Side-chain changes in a nanobody directed at a hemerythrin-like protein

The target was a hemerythrin-like domain-containing protein from Rhodospirillales.

Target sequence: MQDGQAEMDGEHRIQVGLIAALERALEAGASADEVRALVEQLLDFTDVHFMSEMVLMRFAAYPDIGGHETEHDRLMEQLRRIQAGFDLGDSDVMMAESQVLRHLLVEHIRTHDLLFSQFMSTQAAPA

Starting nanobody, numbered sequentially along the chain: QVQLQESGGGLVQAGGSLRLSCAASGNTHSLFIMGWYRQAPGKEREFVAAINLFGGASYADSVKGRFTISRDNAKNTVYLQMNSLKPEDTAVYYCASMNGDYWGQGTQVTVSS

Computed backbone of the complex, before any changes:
């Protein structure tokens, strides 16, 4: 259980790093090919990560799985807005939507880490 | 740290094929997204392909359908299969981590007409 949390924390770092890489690429005027690759990789990683997170929560019988699934849906919608901005060739929209995603993701990570870690600590606490 | 080492470059005639390899060593657990870039003389380095730990691949439009990126996670090695090579593919090819600042030293690919 503790190893699963450490793995999730590492994956959160990768997610934030990918968003930062996308923002840096947009600011630097990187090619459409590189920007598309970053968007594709961010979508693919985030989808897999959220699935892994839901599996961990179900295994641990976390009480508020539904609330977290709703948060995941909101974050995935934000990712789709970034992709739509790319499809339109609108780097300003992509940057704005990326900044919104980063804010929402950081708050999700902070809230998720606190609440889930507290729950897992009560499950592992000495008798 | 991470060390990346490319191999497999060389001289090939147009229409030919080459396979590049990138062996990673060191602290490789941080290498979630690996990629290939290339730089022709007098040009800026450009993106070629990327692959994540789960096998999802992304390609520059100019190589899509001709190049295939793959990885063997057990060997910490990423491959670039380059088919239907054109003279404009002539460049130094660099292996790199897309989510970090690790770069190989590069391998020369020369496609003669």
């Amino acid at each position: 259980m503790q190893d699963g949390q450490a793995e999730m924390d590492g994956e959160h770092r990768i997610q934030v790093g990918l968003i930062a890489a996308l923002e840096r690429a947009l600011e630097a005027g990187a090619s459409a090919d590189e920007v598309r690759a970053l968007v594709e990789q961010l979508l693919d990683f985030t989808d897999v990560h959220f699935m892994s997170e839901m599996v961990l929560m179900r295994f641990a019988a976390y009480p508020d799985i539904g609330g977290h699934e709703t948060e995941h849906d909101r974050l995935m919608e934000q990712l789709r807005r970034i992709q739509a901005g790319f499809d339109l060739g609108d780097s300003d929209v992509m940057m704005a939507e990326s900044q919104v995603l980063r804010h929402l993701l950081v708050e999700h990570i902070r809230t998720h880490d606190l609440l889930f870690s507290q729950f897992m600590s009560t499950q592992a606490a000495p008798a | 740290q991470v060390q990346l080492q490319e191999s497999g470059g060389g001289l090939v005639q147009a229409g030919g094929s080459l396979r590049l390899s990138c062996a990673a060593s060191g602290n490789t657990h941080s290498l979630f997204i690996m990629g290939w870039y290339r730089q022709a003389p007098g040009k800026e380095r450009e993106f070629v392909a990327a692959i994540n730990l789960f096998g999802g691949a992304s390609y520059a439009d100019s190589v899509k359908g001709r190049f295939t990126i793959s990885r063997d996670n057990a060997k910490n090695t990423v491959y670039l299969q380059m088919n239907s090579l054109k003279p404009e593919d002539t460049a130094v090819y660099y292996c790199a981590s897309m989510n970090g600042d690790y770069w190989g030293q590069g391998t020369q690919v020369t496609v003669s007409s």

All structures and binding effects reported here were predicted by computation, and none was measured.

1. The prediction for p.Phe32Tyr/p.Ala57Pro was that binding deteriorated sharply. In the starting binder, CDR1 Phe32 lay against target Ile14 and Phe45, while CDR2 Ala57 only grazed Glu40 and Gln41. The mutant could not be placed reliably. A hydroxyl on that nonpolar patch, or a proline constraining CDR2, may have been responsible.

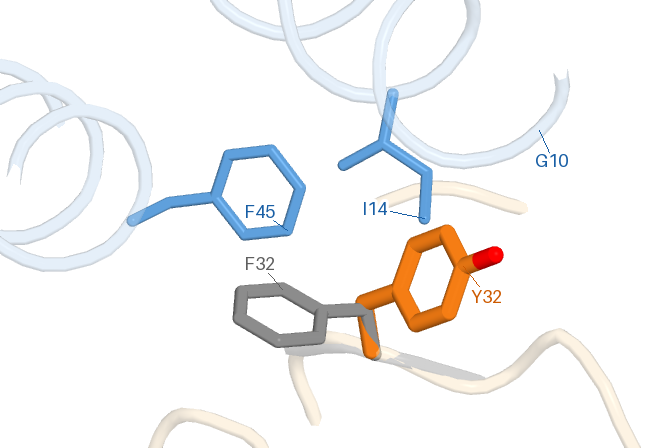
The p.Phe32Tyr change overlaid on the earlier pose near Ile14 and Phe45, with the old side chain gray, the new one orange and target residues blue. Throughout, dashed lines are the polar contacts of just the one model drawn; the text follows the consensus of the predictions, so the two can differ.

2. Once p.Ile33Leu/p.Met98Leu was introduced, the nanobody became a much tighter predicted binder, and this mutant became the running best. Leu33 kept the packing on target Leu18 and Gln41. In CDR3, Leu98 still met Leu38 and added a backbone hydrogen bond to Arg24. Binder Asn99 gained contact with Leu18 and Asp101 a salt bridge to Arg24, while CDR2 lost contacts with Gln41, Asp44 and Val48. The leucines may together have seated CDR3 better.

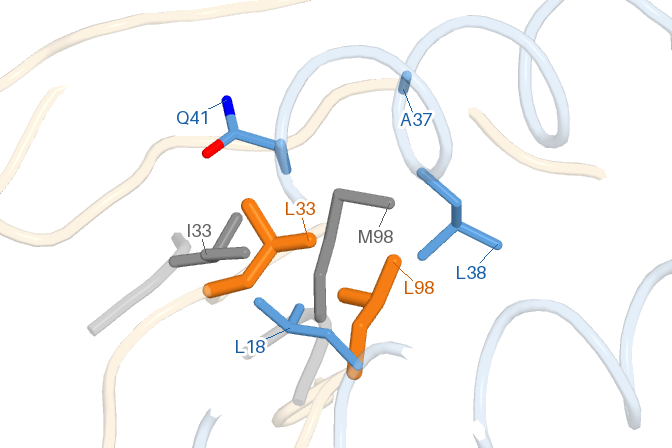
The p.Ile33Leu/p.Met98Leu changes beside target Leu18, Leu38 and Gln41.

3. The binder bearing p.Phe32Tyr/p.Tyr59Trp was predicted to fall far below the running best. Phe32 had touched target Ile14, Leu18 and Phe45, and CDR2 Tyr59 had made a backbone hydrogen bond to Arg36. No dependable pose emerged. A second such result with Tyr32 cast suspicion on its hydroxyl, although the bulkier Trp59 could have contributed.

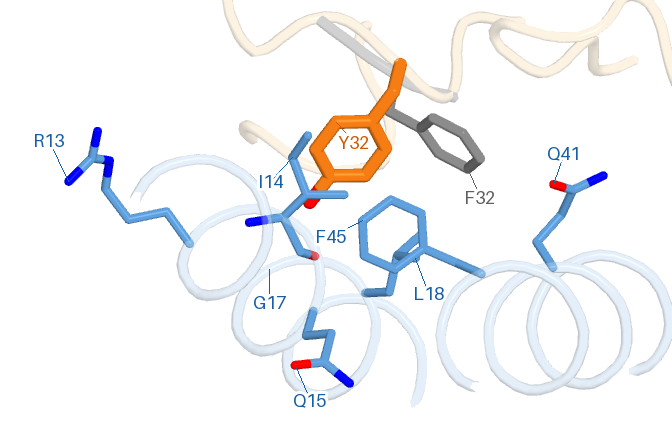
The p.Phe32Tyr change overlaid on the earlier pose among target Ile14, Leu18 and Phe45.

4. For p.Gly56Leu/p.Asp101Asn, computed binding deteriorated greatly. Gly56 in CDR2 had scarcely reached target Gln41, whereas Asp101 had paired with Arg24. The mutant's placement was uncertain. It removed that charge pair and put a hydrophobic group near polar target residues, and the two effects could not be separated.

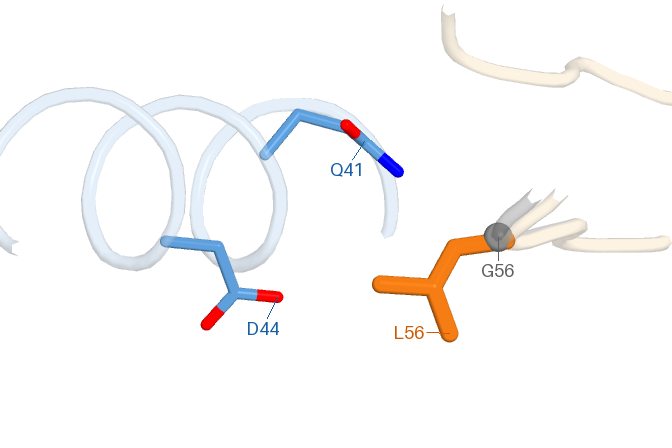
The p.Gly56Leu change overlaid on the earlier pose near target Gln41 and Asp44.

5. With p.Ser30Asp/p.Gly56Arg in place, the nanobody became a tighter binder in the model, and both changes were carried forward. Two residues that had made only marginal contact now formed salt bridges, CDR1 Asp30 with target Arg13 and Arg56 with target Asp44. Binder His29 also gained packing on Gly10 and Ile14, and Asn99 on Gly17. Charge complementarity plausibly explained the gain, though neither bridge was tested alone.

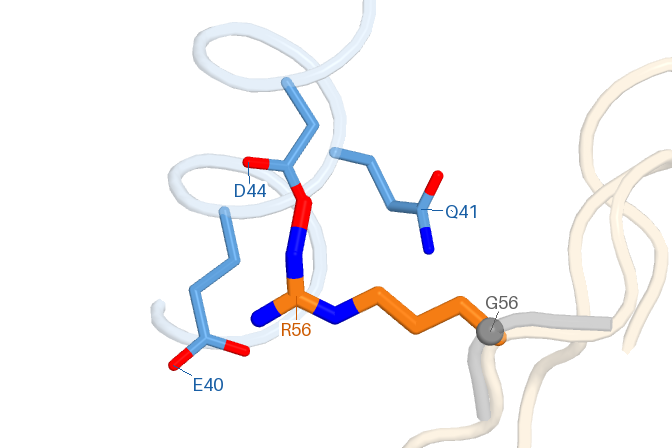
The p.Gly56Arg change beside target Glu40, Gln41 and Asp44.

6. The mutant carrying p.Phe32Gln/p.Asp101Glu underperformed the running best by a wide predicted margin. No convincing complex was obtained. Glutamine replaced the ring that had covered target Ile14, Leu18 and Phe45, while glutamate lengthened the partner of Arg24 but kept its charge. Loss of hydrophobic packing seemed the likelier cause.

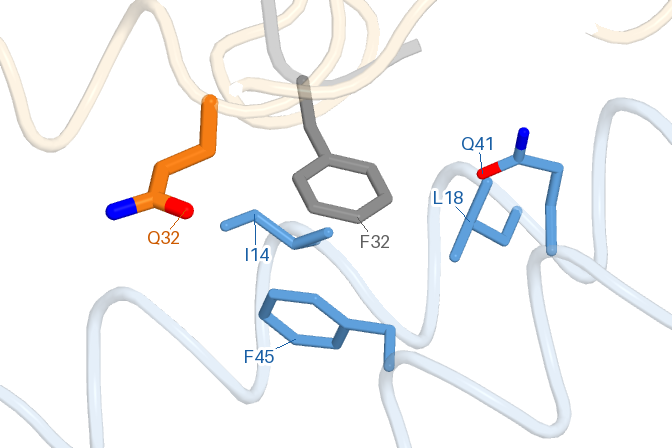
The p.Phe32Gln change near target Ile14, Leu18 and Phe45.

7. The result for p.Leu33Lys/p.Asn99Gln was a steep decline in expected binding. Leu33 had rested on target Leu18 and Gln41, and Asn99 on Gly17 and Leu18. The mutant had no trustworthy pose. Burying a lysine charge against Leu18 was probably costlier than extending an amide by one carbon.

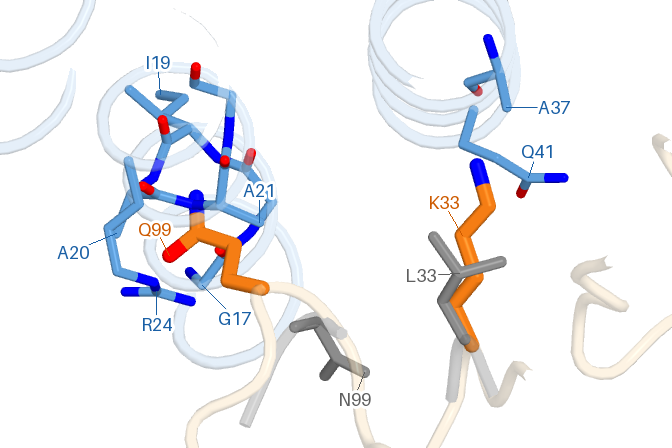
The p.Leu33Lys/p.Asn99Gln changes overlaid on the earlier pose around target Gly17, Leu18 and Gln41.

8. After p.Phe32Trp/p.Leu33Tyr was introduced, the nanobody became a far weaker predicted binder. The original pair had shared target Leu18 and reached Ile14, Gln41 and Phe45. Enlarging both left the binding mode unresolved, suggesting that this surface had little room for extra bulk.

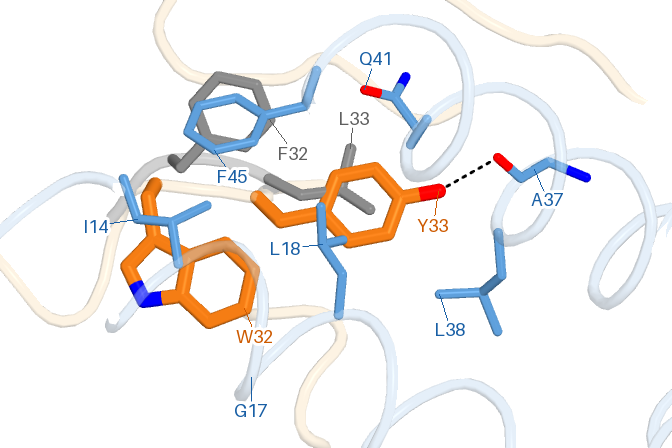
The p.Phe32Trp/p.Leu33Tyr changes among target Ile14, Leu18, Gln41 and Phe45.

9. The binder bearing p.Leu33Val/p.Arg56Pro trailed the running best badly in the prediction. Val33 still touched target Leu18 and Gln41, but Pro56 exchanged the Asp44 salt bridge for a backbone hydrogen bond to Gln41. CDR2 gained contacts with Glu40 and Val48, while binder His29 left Gly10 and Ile14, and Phe32 left Leu18. The lost charge and looser CDR1 packing apparently outweighed these gains.

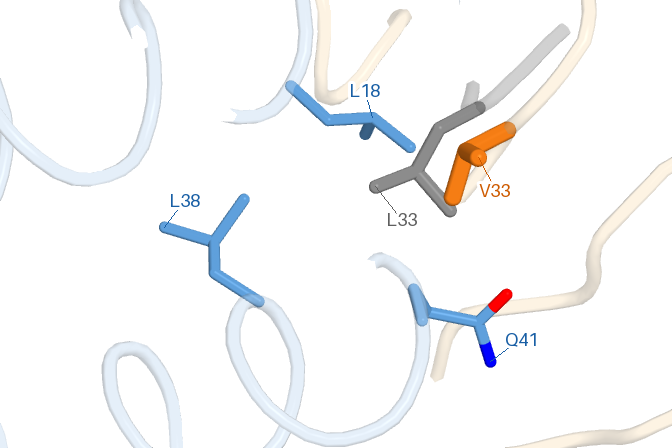
The p.Leu33Val change beside target Leu18, Leu38 and Gln41.

10. For p.His29Phe/p.Asp101Gly, predicted binding held steady, and the running best was retained. Phe29 covered target Gly10 and Ile14 as histidine had, while Gly101 gave up the salt bridge and nearly all contact with Arg24. Either that bridge was dispensable or the phenyl ring compensated for it. Its loss alone therefore seemed insufficient to explain mutant 4.

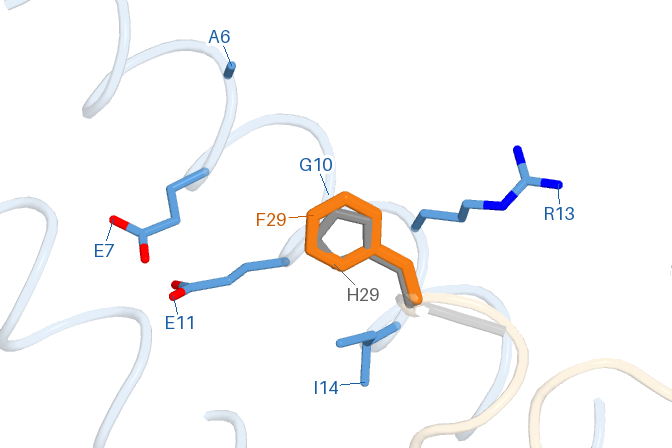
The p.His29Phe change near target Gly10 and Ile14.

11. Once p.Ser58Ile/p.Asp101Phe was introduced, the nanobody was modelled as a much weaker binder. The small CDR2 Ser58 had sat against target Ala37, and Asp101 against Arg24. The mutant could not be positioned with any certainty. Because glycine had been tolerated at 101, crowding by either new side chain was more plausible than charge loss alone.

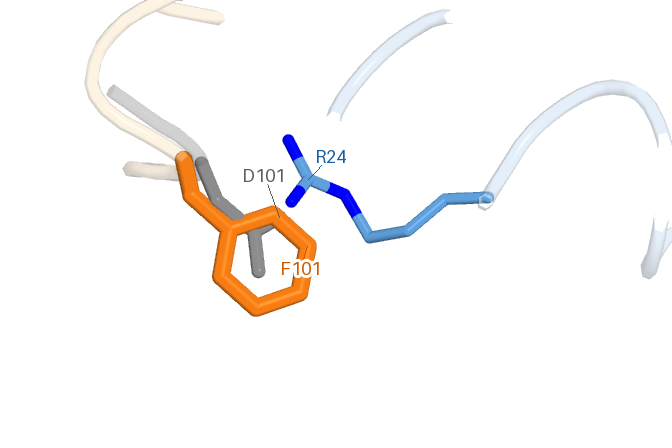
The p.Asp101Phe change overlaid on the earlier pose beside target Arg24.

12. The mutant with p.Tyr59Leu/p.Asn99Gly was computed to perform far worse than the running best. Tyr59 had only brushed target Asp33 and Arg36, and Leu59 made a backbone hydrogen bond to Arg36. Gly99 bonded to Arg24 through its backbone but lost the packing on Gly17 and Leu18. That loss, or greater CDR3 flexibility, may have contributed, but the contacts did not fully explain so large a decline.

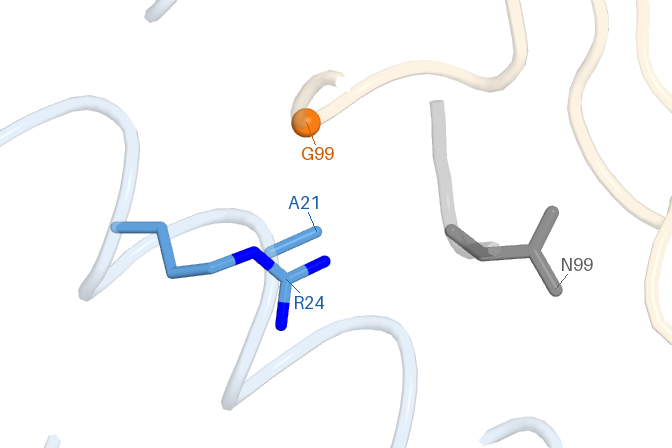
The p.Asn99Gly change near target Ala21 and Arg24, with the old binder overlaid on the new pose.

13. In the case of p.Asn52His/p.Leu98Tyr, modelled binding deteriorated markedly. Asn52 in CDR2 had packed against and hydrogen-bonded to target Gln41. His52 kept contact there and added Phe45 packing and a hydrogen bond to Asp44, while Tyr98 preserved the contacts with Arg24 and Leu38. Binder Phe54 gained Phe45 and Val48, but Phe32 lost Phe45, and His29 lost Gly10 and Ile14. The larger residues may have shifted the binder at the expense of CDR1.

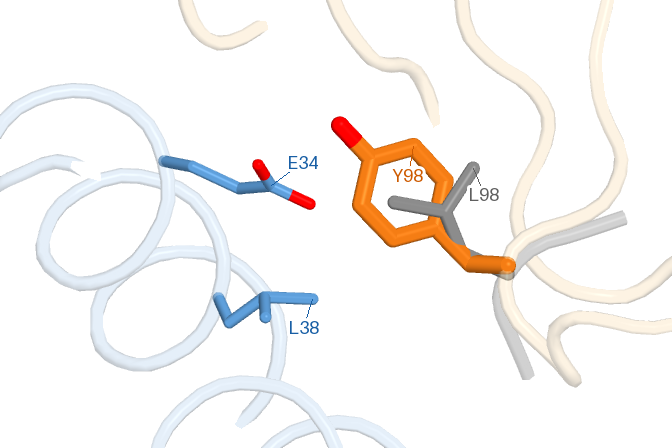
The p.Leu98Tyr change beside target Glu34 and Leu38.

14. With p.Asn52Ser/p.Asn99Gln introduced, the nanobody became a weaker predicted binder. Ser52 lost the hydrogen bond to target Gln41 and hardly reached that residue. Gln99 retained Gly17 and Leu18 and added a backbone hydrogen bond to Arg24, and binder Phe54 gained Phe45 and Val48. The shortened residue 52 was thus the likelier liability. That Gln99 allowed a pose here also pointed to Lys33 in mutant 7.

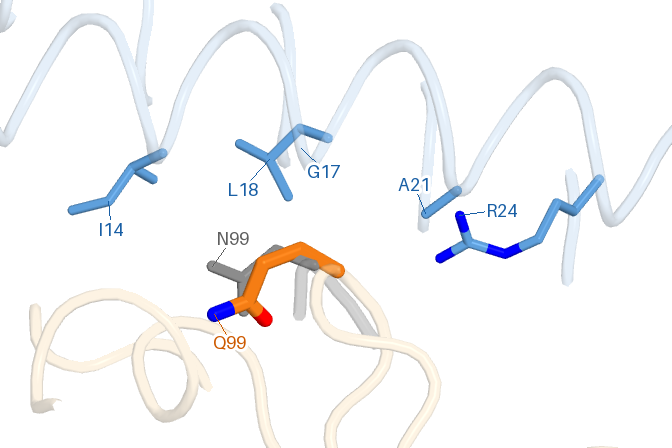
The p.Asn99Gln change near target Gly17, Leu18 and Arg24.

15. The binder bearing p.Asn27Gln/p.His29Lys was predicted to underperform the running best. In CDR1, Asn27 had grazed target Arg13, and Gln27 made no persistent contact. Lys29 kept Ile14 but lost Gly10 and brought a positive charge close to Arg13. Repulsion and the loss of a flat ring offered a reasonable explanation.

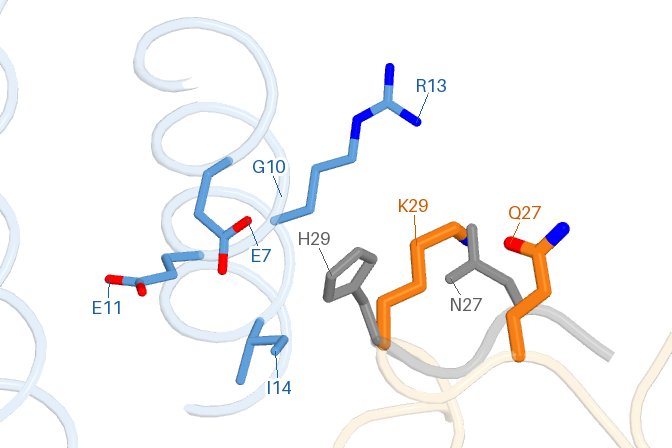
The p.Asn27Gln/p.His29Lys changes near target Gly10, Arg13 and Ile14.

16. For p.Leu33Glu/p.Arg56Tyr, expected binding deteriorated severely, and no reliable complex was found. Glutamate put a charge where Leu33 had packed on target Leu18 and Gln41, while tyrosine could not replace the salt bridge from Arg56 to Asp44. Either change could have been responsible.

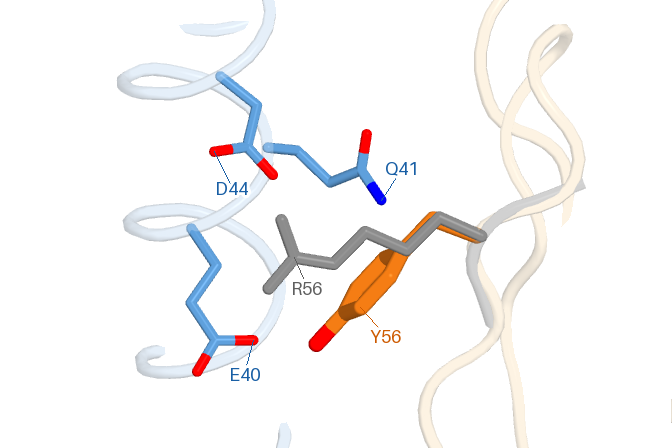
The p.Arg56Tyr change overlaid on the earlier pose near target Glu40, Gln41 and Asp44.

The best design overall was mutant 5, carrying p.Ser30Asp/p.Ile33Leu/p.Gly56Arg/p.Met98Leu. Its interface was modelled with confidence, and it was predicted to bind far better than the starting nanobody.

Final sequence: QVQLQESGGGLVQAGGSLRLSCAASGNTHDLFLMGWYRQAPGKEREFVAAINLFGRASYADSVKGRFTISRDNAKNTVYLQMNSLKPEDTAVYYCASLNGDYWGQGTQVTVSS

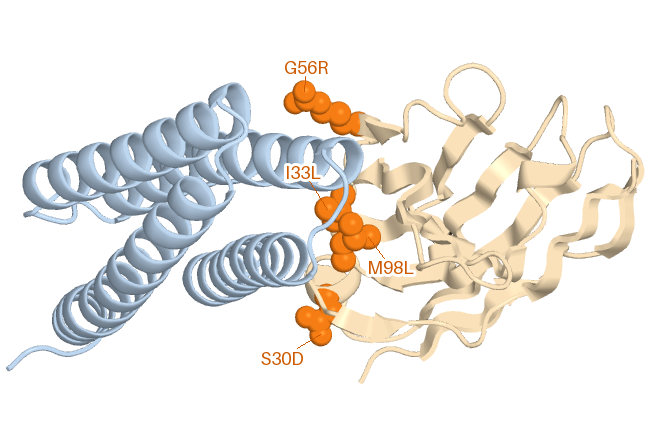
The final complex, with the target pale blue, the binder pale orange and the side chains that differ from the start shown as orange spheres.

Although every change was tested in a pair, the predictions favored a closely fitted hydrophobic center on the target's helices: binder Phe32 on Ile14, Leu18 and Phe45, Leu33 on Leu18 and Gln41, and Leu98 on Leu38. Around it, they favored a ring at binder position 29 over Gly10 and Ile14, Asn52 bonded to Gln41, a small residue at 58 against Ala37, and a side chain at 99 covering Gly17 and Leu18. Opposite charges suited the rim, with binder Asp30 facing Arg13 and Arg56 facing Asp44, whereas the bridge from Asp101 to Arg24 appeared less essential. Framework Tyr37 and Phe47 also met target Glu34 but were never varied.

The predictions argued against polar, charged or larger residues at binder positions 32 and 33, a positive charge at 29, and giving up Arg56. They also disfavored mutants that gained CDR2 contacts while loosening the hold of CDR1.